# A nanobody against a T5 Orf172 domain protein

The target was a bacteriophage T5 Orf172 DNA-binding domain-containing protein, possibly just one domain of it.

Target sequence: MNLYLYILVDPDKTSRCKVGITKNPDQRIKAYKTANPECYFSVVYIIPDRVHEKKVLSLLKEIFTVKSEYVHSSPKIVQNIIEGYLDDNEIDY

The site combined a helical stretch from Leu59 to Ile63, the adjoining loop carrying Phe64 and Thr65, and a helical face from Ile77 to Asp88.

Starting nanobody: QVQLVESGGALVQPGGSLRLSCAASGFTSGLIASRWYRQAPGKEREWVAGMGADRSKTSYEDSVKGRFTISRDDARNTVYLQMNSLKPEDTAVYYCNVFNDRFYWGQGTQVTVSS

In silico complex, binder last:
Amino acid sequence: MNLYLYILVDPDKTSRCKVGITKNPDQRIKAYKTANPECYFSVVYIIPDRVHEKKVLSLLKEIFTVKSEYVHSSPKIVQNIIEGYLDDNEIDY
Amino acid sequence: QVQLVESGGALVQPGGSLRLSCAASGFTSGLIASRWYRQAPGKEREWVAGMGADRSKTSYEDSVKGRFTISRDDARNTVYLQMNSLKPEDTAVYYCNVFNDRFYWGQGTQVTVSS
């Protein structure tokens, strides 16, 4: 059973993005699109454990303003930080 | 070529102070995150302090709050850790960790607090 870490992007509000976790990315994006049809996942990573979501959010809170899991930084910068975390923890993505 | 050079580690008596420096070179843009870690003999490396993209955004491990201060000089691309009221349990190798396009680690500087 795979666990996925994602970055949710609203193309009209690219100064922030949401970081979340799901077991089913296809189902999760449909739920978001009910409220906002234009939103999408800019990246989706396989991770081995929920602890990595907690550590990634803690890292992002250290670096940026984070409110309600919305990171106040661009999706590309957030992607680079998440990939840096995954590399340091030897997680293939 | 990116390089991080830590300096300032020394032997100091309890209650003393040290200032660690981490000079970062080879970056073409500013640092997004700046952090200090430490590793005591036989222990896992542990986070001590961090500074976010906004230099006013700082955080500290509970045992060092009020004693340690992280700062950054963006003109010199240098990260500092001011350590006051040092205790024997602060004895460790201290590592600089920065993020720009990826995480980079320094080689470490030894701090020894002994009477």

Residues are numbered sequentially along each chain, without an antibody numbering scheme. All structures and outcomes were model predictions, and experiments might show different effects on binding. Each trial altered the current lead, initially the starting nanobody, and was compared with it.

## Trial 1: I32R and A53R

The binder's Ile32 (CDR1) and Ala53 (CDR2) both rested against target Phe64, and Ala53 shared a backbone hydrogen bond with target Ile63. With arginine at both positions, the design ranked far worse. No reliable pose emerged, perhaps because long, charged side chains suited this nonpolar patch poorly.

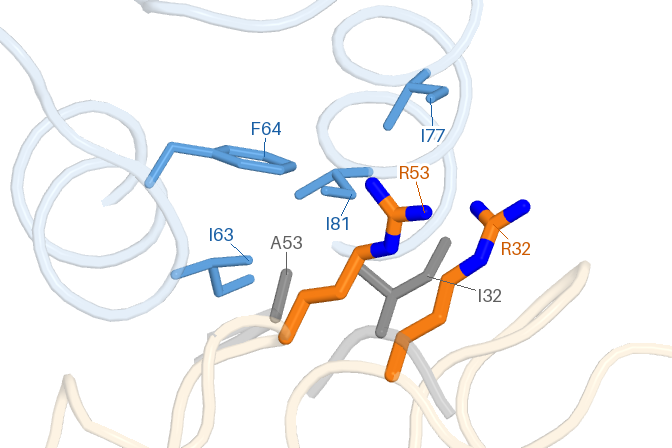
I32R and A53R near target Ile63 and Phe64, with old side chains gray, new ones orange and target residues blue. These views use one predicted model apiece and draw its polar contacts as dashes; the text follows the consensus of the predictions, so the two can differ.

## Trial 2: G50E and S59T

Binder Gly50 and Ser59, both in CDR2, only grazed target Glu62. The variant underperformed badly in silico, and its placement was uncertain. Glutamate may have crowded or repelled Glu62, though threonine could also have contributed.

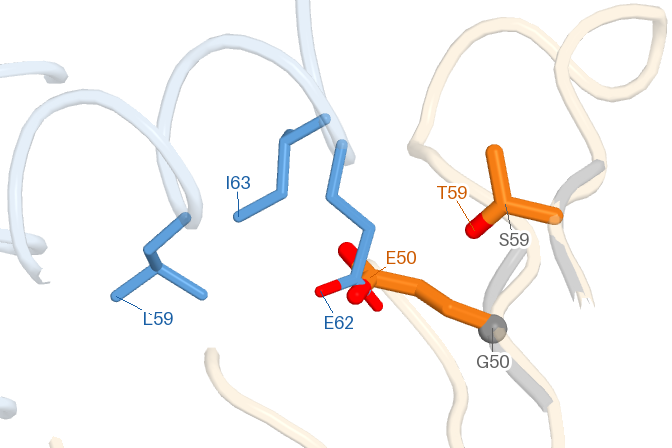
G50E and S59T beside target Leu59, Glu62 and Ile63.

## Trial 3: A53Y and F103W

Binder Ala53 sat by target Ile63 and Phe64, while Phe103 in CDR3 lay against target Leu59, Gly84 and Asp88. Enlarging both gave a far worse ranking. The complex could not be modelled confidently, and either larger ring might have lacked room.

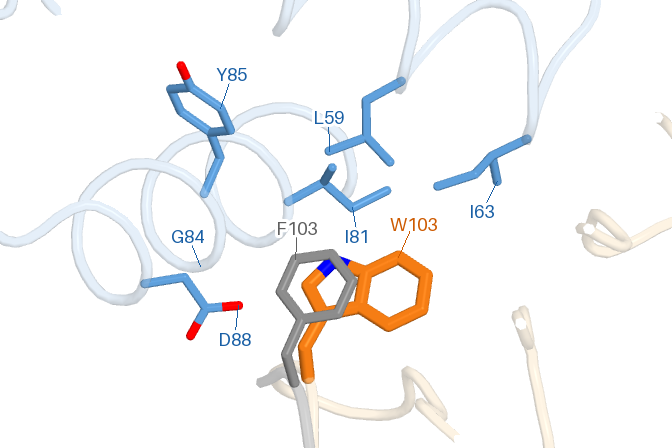
F103W among target Leu59, Ile81, Gly84 and Asp88.

## Trial 4: S59Y and F99W

Binder Ser59 skimmed target Glu62, and Phe99 in CDR3 leaned on target Asn80 and Ile81. This pair ranked far worse, with no dependable pose. Added bulk was again a plausible cause, at either position.

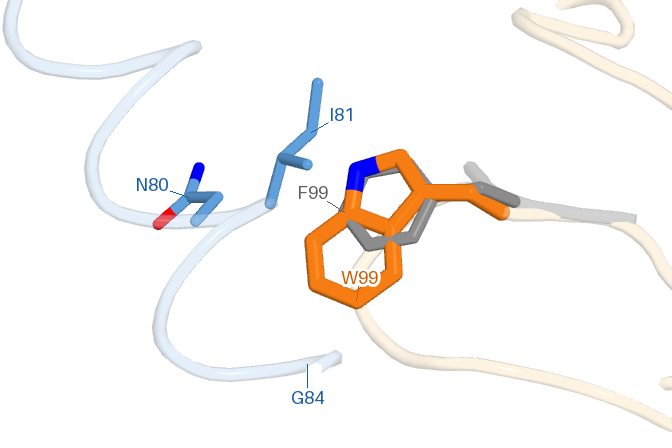
F99W near target Asn80, Ile81 and Gly84.

## Trial 5: I32V and A53N

These replacements shortened one of the binder's contacts with target Phe64, Ile32, and made the other, Ala53, polar. The result strongly underperformed in silico and had no convincing placement. Both changes could have weakened nonpolar packing around the ring.

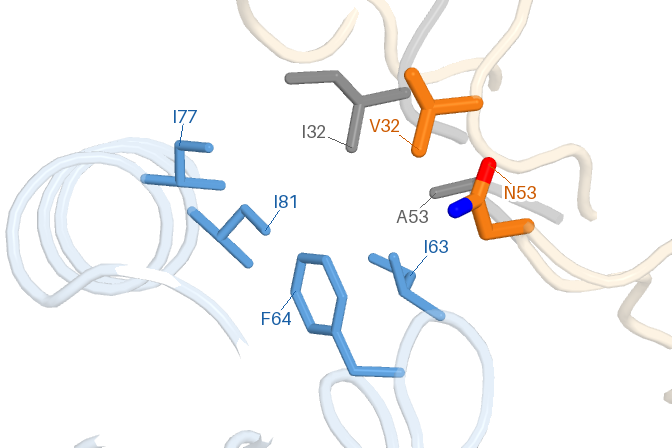
I32V and A53N near target Ile63, Phe64 and Ile77.

## Trial 6: A53P and N100L

Binder Ala53 touched target Ile63 and Phe64, whereas Asn100 in CDR3 had no lasting target contact. The variant ranked better and became the current lead, carrying both replacements forward.

Binder Pro53 still met target Phe64, although the backbone hydrogen bond to Ile63 disappeared. Leu100 made no steady contact. Elsewhere, binder Ser59 gained a hydrogen bond to the target's Glu62 backbone and Phe103 reached target Ile81, while Ile32 left target Phe64 and Lys57 left target Ile63. Proline may have stiffened CDR2 in a useful shape, but its effect was not separable from leucine's.

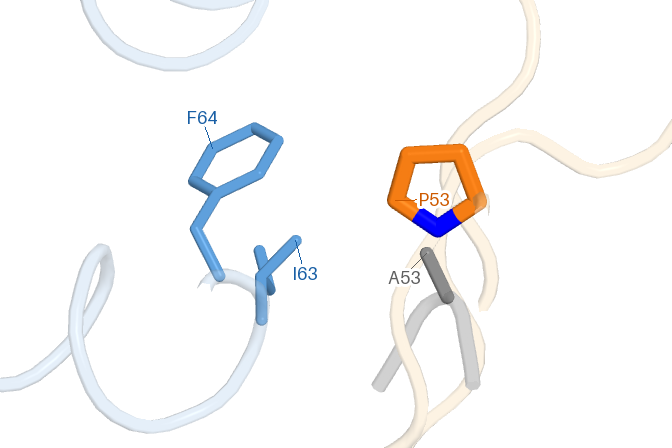
A53P beside target Ile63 and Phe64.

## Trial 7: I32L and A33I

In CDR1, binder Ile32 now only brushed target Ile77 and Ile81, and Ala33 sat against target Ile63. The design ranked far below the current lead, without a trustworthy pose. Both positions stayed nonpolar, suggesting a problem of shape.

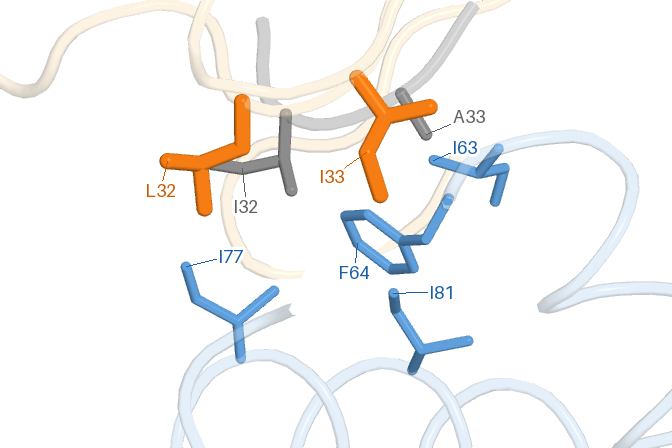
I32L and A33I near target Ile63, Ile77 and Ile81.

## Trial 8: K57Q and F99V

Binder Lys57 in CDR2 hydrogen-bonded to the target's Lys61 backbone and lay along Phe64 and Thr65. Binder Phe99 covered target Asn80 and Ile81. In silico, the variant underperformed by a wide margin and found no clear placement. Valine probably could not cover what the ring had, and glutamine may have disturbed the loop contacts.

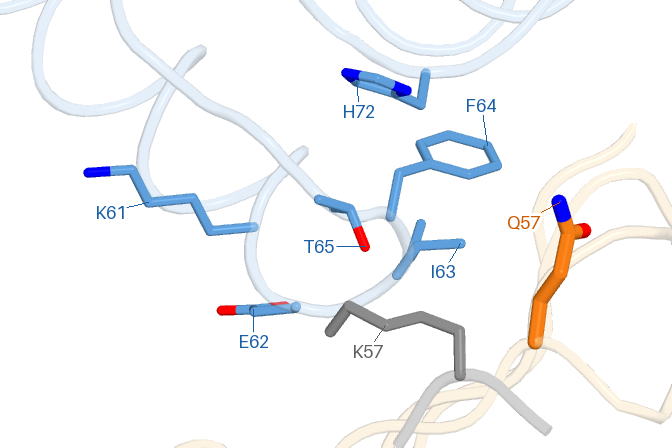
K57Q near target Lys61, Phe64 and Thr65.

## Trial 9: G50K and F99M

Binder Gly50 lay at the edge of target Glu62, and Phe99 against target Asn80 and Ile81. The ranking was far worse and the pose unresolved. Although lysine could complement Glu62 in charge, it may not have fitted, and flexible methionine may have been a poor substitute for a flat ring.

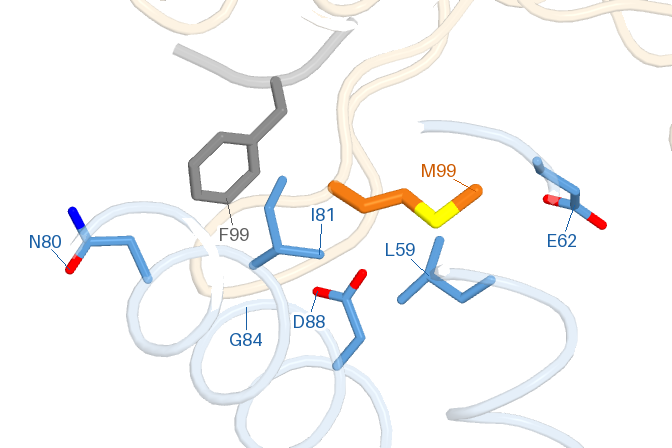
F99M near target Asn80, Ile81 and Gly84.

## Trial 10: A33V and P53I

Binder Ala33 and Pro53 contacted target Ile63 and Phe64, respectively. Branched side chains at both positions underperformed severely in silico. No firm pose was obtained, hinting that these close contacts had little space for extra nonpolar bulk.

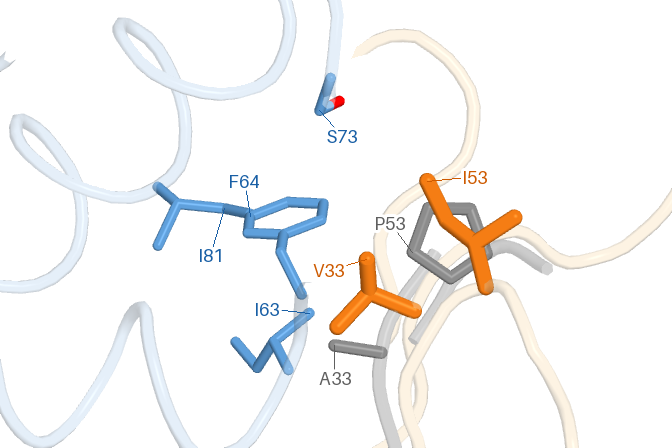
A33V and P53I beside target Ile63 and Phe64.

## Trial 11: P53E and F103V

Binder Pro53 rested on target Phe64, while Phe103 spanned target Leu59, Ile81 and Gly84. This design ranked much worse and could not be placed reliably. Putting charge beside Phe64 and shrinking the CDR3 contact were both plausible costs.

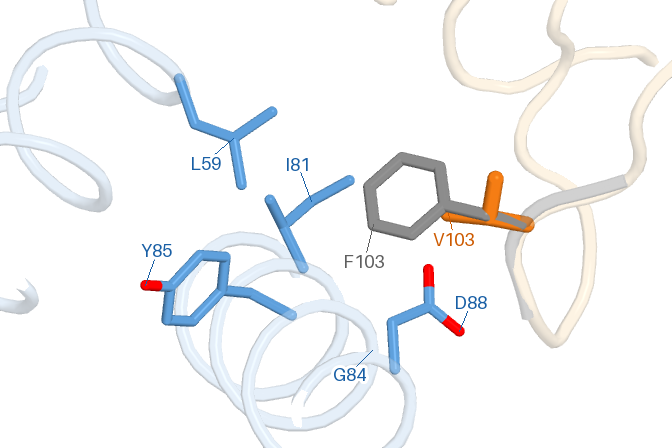
F103V among target Leu59, Ile81 and Gly84.

## Trial 12: F99L and F103L

The binder's two CDR3 phenylalanines together covered target Leu59, Asn80, Ile81 and Gly84. The double leucine variant ranked far worse, leaving the pose in doubt. Hydrophobicity alone seemed insufficient. Glycine leaves a helix surface exposed, and a flat ring may cover the area around target Gly84 better than a branched chain.

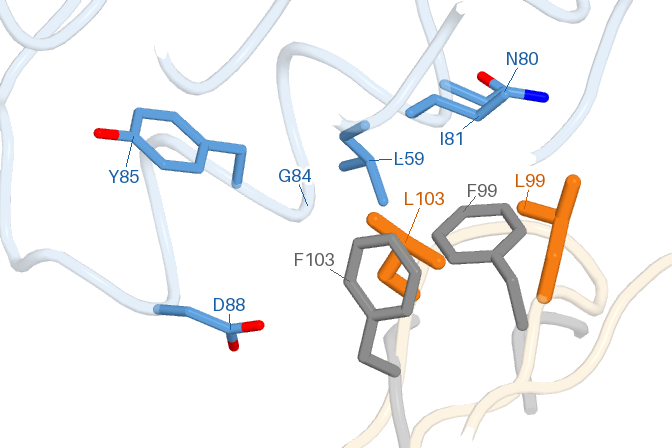
F99L and F103L facing target Leu59, Asn80, Ile81 and Gly84.

## Trial 13: G50R and P53S

Binder Gly50 made slight contact with target Glu62, and Pro53 met target Phe64. The variant underperformed heavily in silico, with no credible pose. Glycine replacements of either charge had now fared poorly, pointing toward crowding, though serine also gave up proline's rigidity and nonpolar surface.

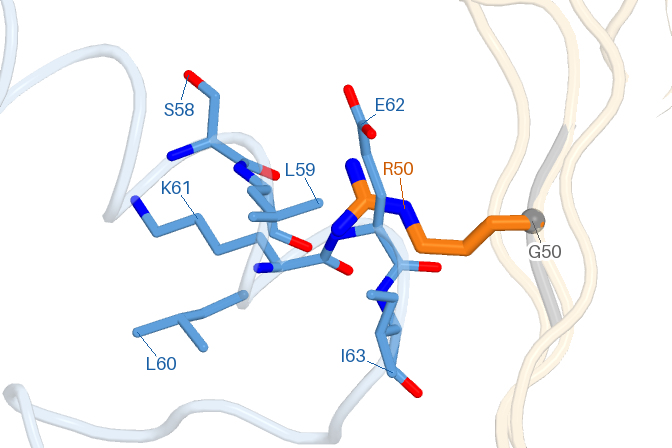
G50R near target Leu59, Glu62 and Ile63.

## Trial 14: M51Y and K57N

Binder Met51 in CDR2 grazed target Glu62 and Ile63, while Lys57 bonded to the target's Lys61 backbone and lay along Phe64 and Thr65. This pair outperformed the current lead in silico, and both replacements were kept.

Binder Tyr51 remained peripheral. Asn57 hydrogen-bonded to target Thr65 and the Ile63 backbone and retained contact with Phe64, while binder Phe103 gained target Ile63. The short amide may have matched the loop's polar groups well, although tyrosine could also have helped.

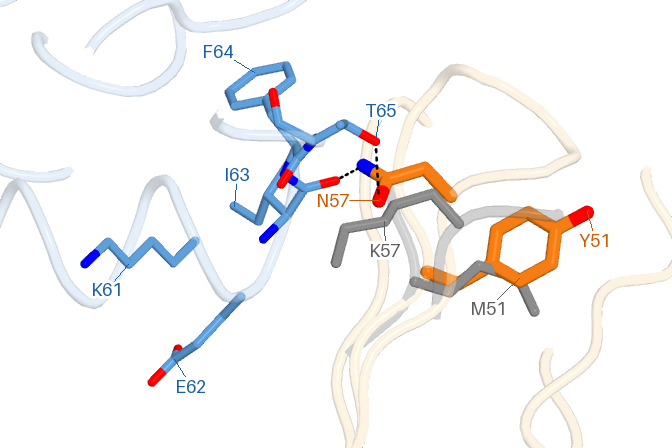
M51Y and K57N near target Glu62, Ile63, Phe64 and Thr65.

## Trial 15: R55P and S59N

Binder Arg55 in CDR2 had no persistent target contact, and Ser59 hydrogen-bonded to the target's Glu62 backbone. The variant ranked better and took over as the current lead with both replacements.

Binder Asn59 bonded to the backbones of target Glu62 and Phe64 and also packed against Glu62. Binder Arg35 gained contact with target Ile63, while Asn57 lost its packing on target Phe64. An amide can both donate and accept hydrogen bonds, which plausibly suited this exposed backbone. Pro55 had no steady contact, so any contribution was probably through loop shape.

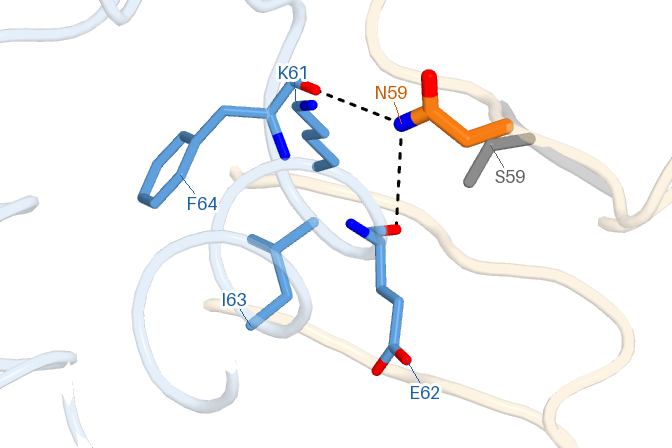
S59N beside target Glu62, Ile63 and Phe64.

## Trial 16: A33G and N57R

Binder Ala33 touched target Ile63, and Asn57 hydrogen-bonded to target Thr65. Replacing them gave a far worse ranking and no assured pose. Glycine removed a small nonpolar contact, and arginine may have missed the geometry of the Thr65 bond. Charge alone was an unlikely explanation, since lysine had been tolerated there.

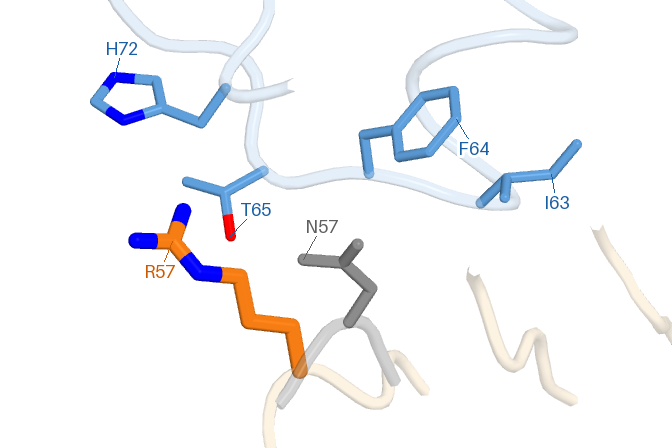
N57R near target Phe64 and Thr65.

## What this target wants from a binder

The best design came from trial 15 and carried M51Y, A53P, R55P, K57N, S59N and N100L. It ranked far better than the start and had a confidently predicted interface.

Final nanobody: QVQLVESGGALVQPGGSLRLSCAASGFTSGLIASRWYRQAPGKEREWVAGYGPDPSNTNYEDSVKGRFTISRDDARNTVYLQMNSLKPEDTAVYYCNVFLDRFYWGQGTQVTVSS

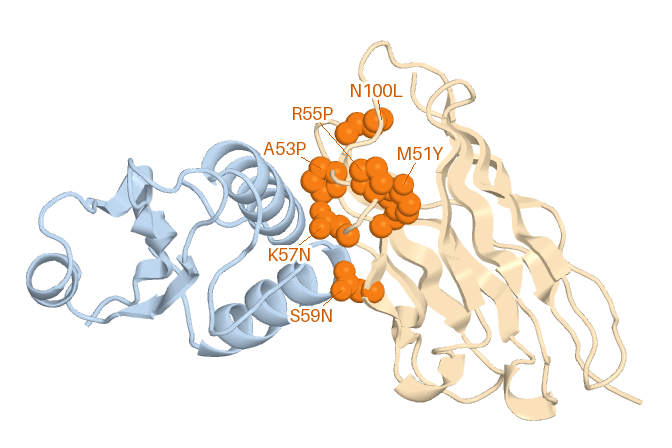
The final complex, with the target pale blue, the binder pale orange and side chains differing from the start as orange spheres.

Because replacements always came in pairs, preferences at single positions remained inferences. The predictions favored phenylalanines at binder positions 99 and 103 over the target's helical face, Ala33 against target Ile63, and a compact Pro53 against target Phe64 and Ile77.

Target Glu62 formed the polar center, making a salt bridge with binder Arg35, a hydrogen bond with framework Tyr37 and packing with framework Trp47. Along the neighboring stretch, the predictions favored short amides: binder Asn57 for target Thr65, and Asn59 for the target's Glu62 and Phe64 backbones. Binder Gly52 added a backbone hydrogen bond with target Ile63.

On the binder, the predictions argued against charged side chains at position 50, replacing Ile32 or Ala33, bulky or polar residues at 53, and exchanging either CDR3 phenylalanine for tryptophan or an aliphatic residue.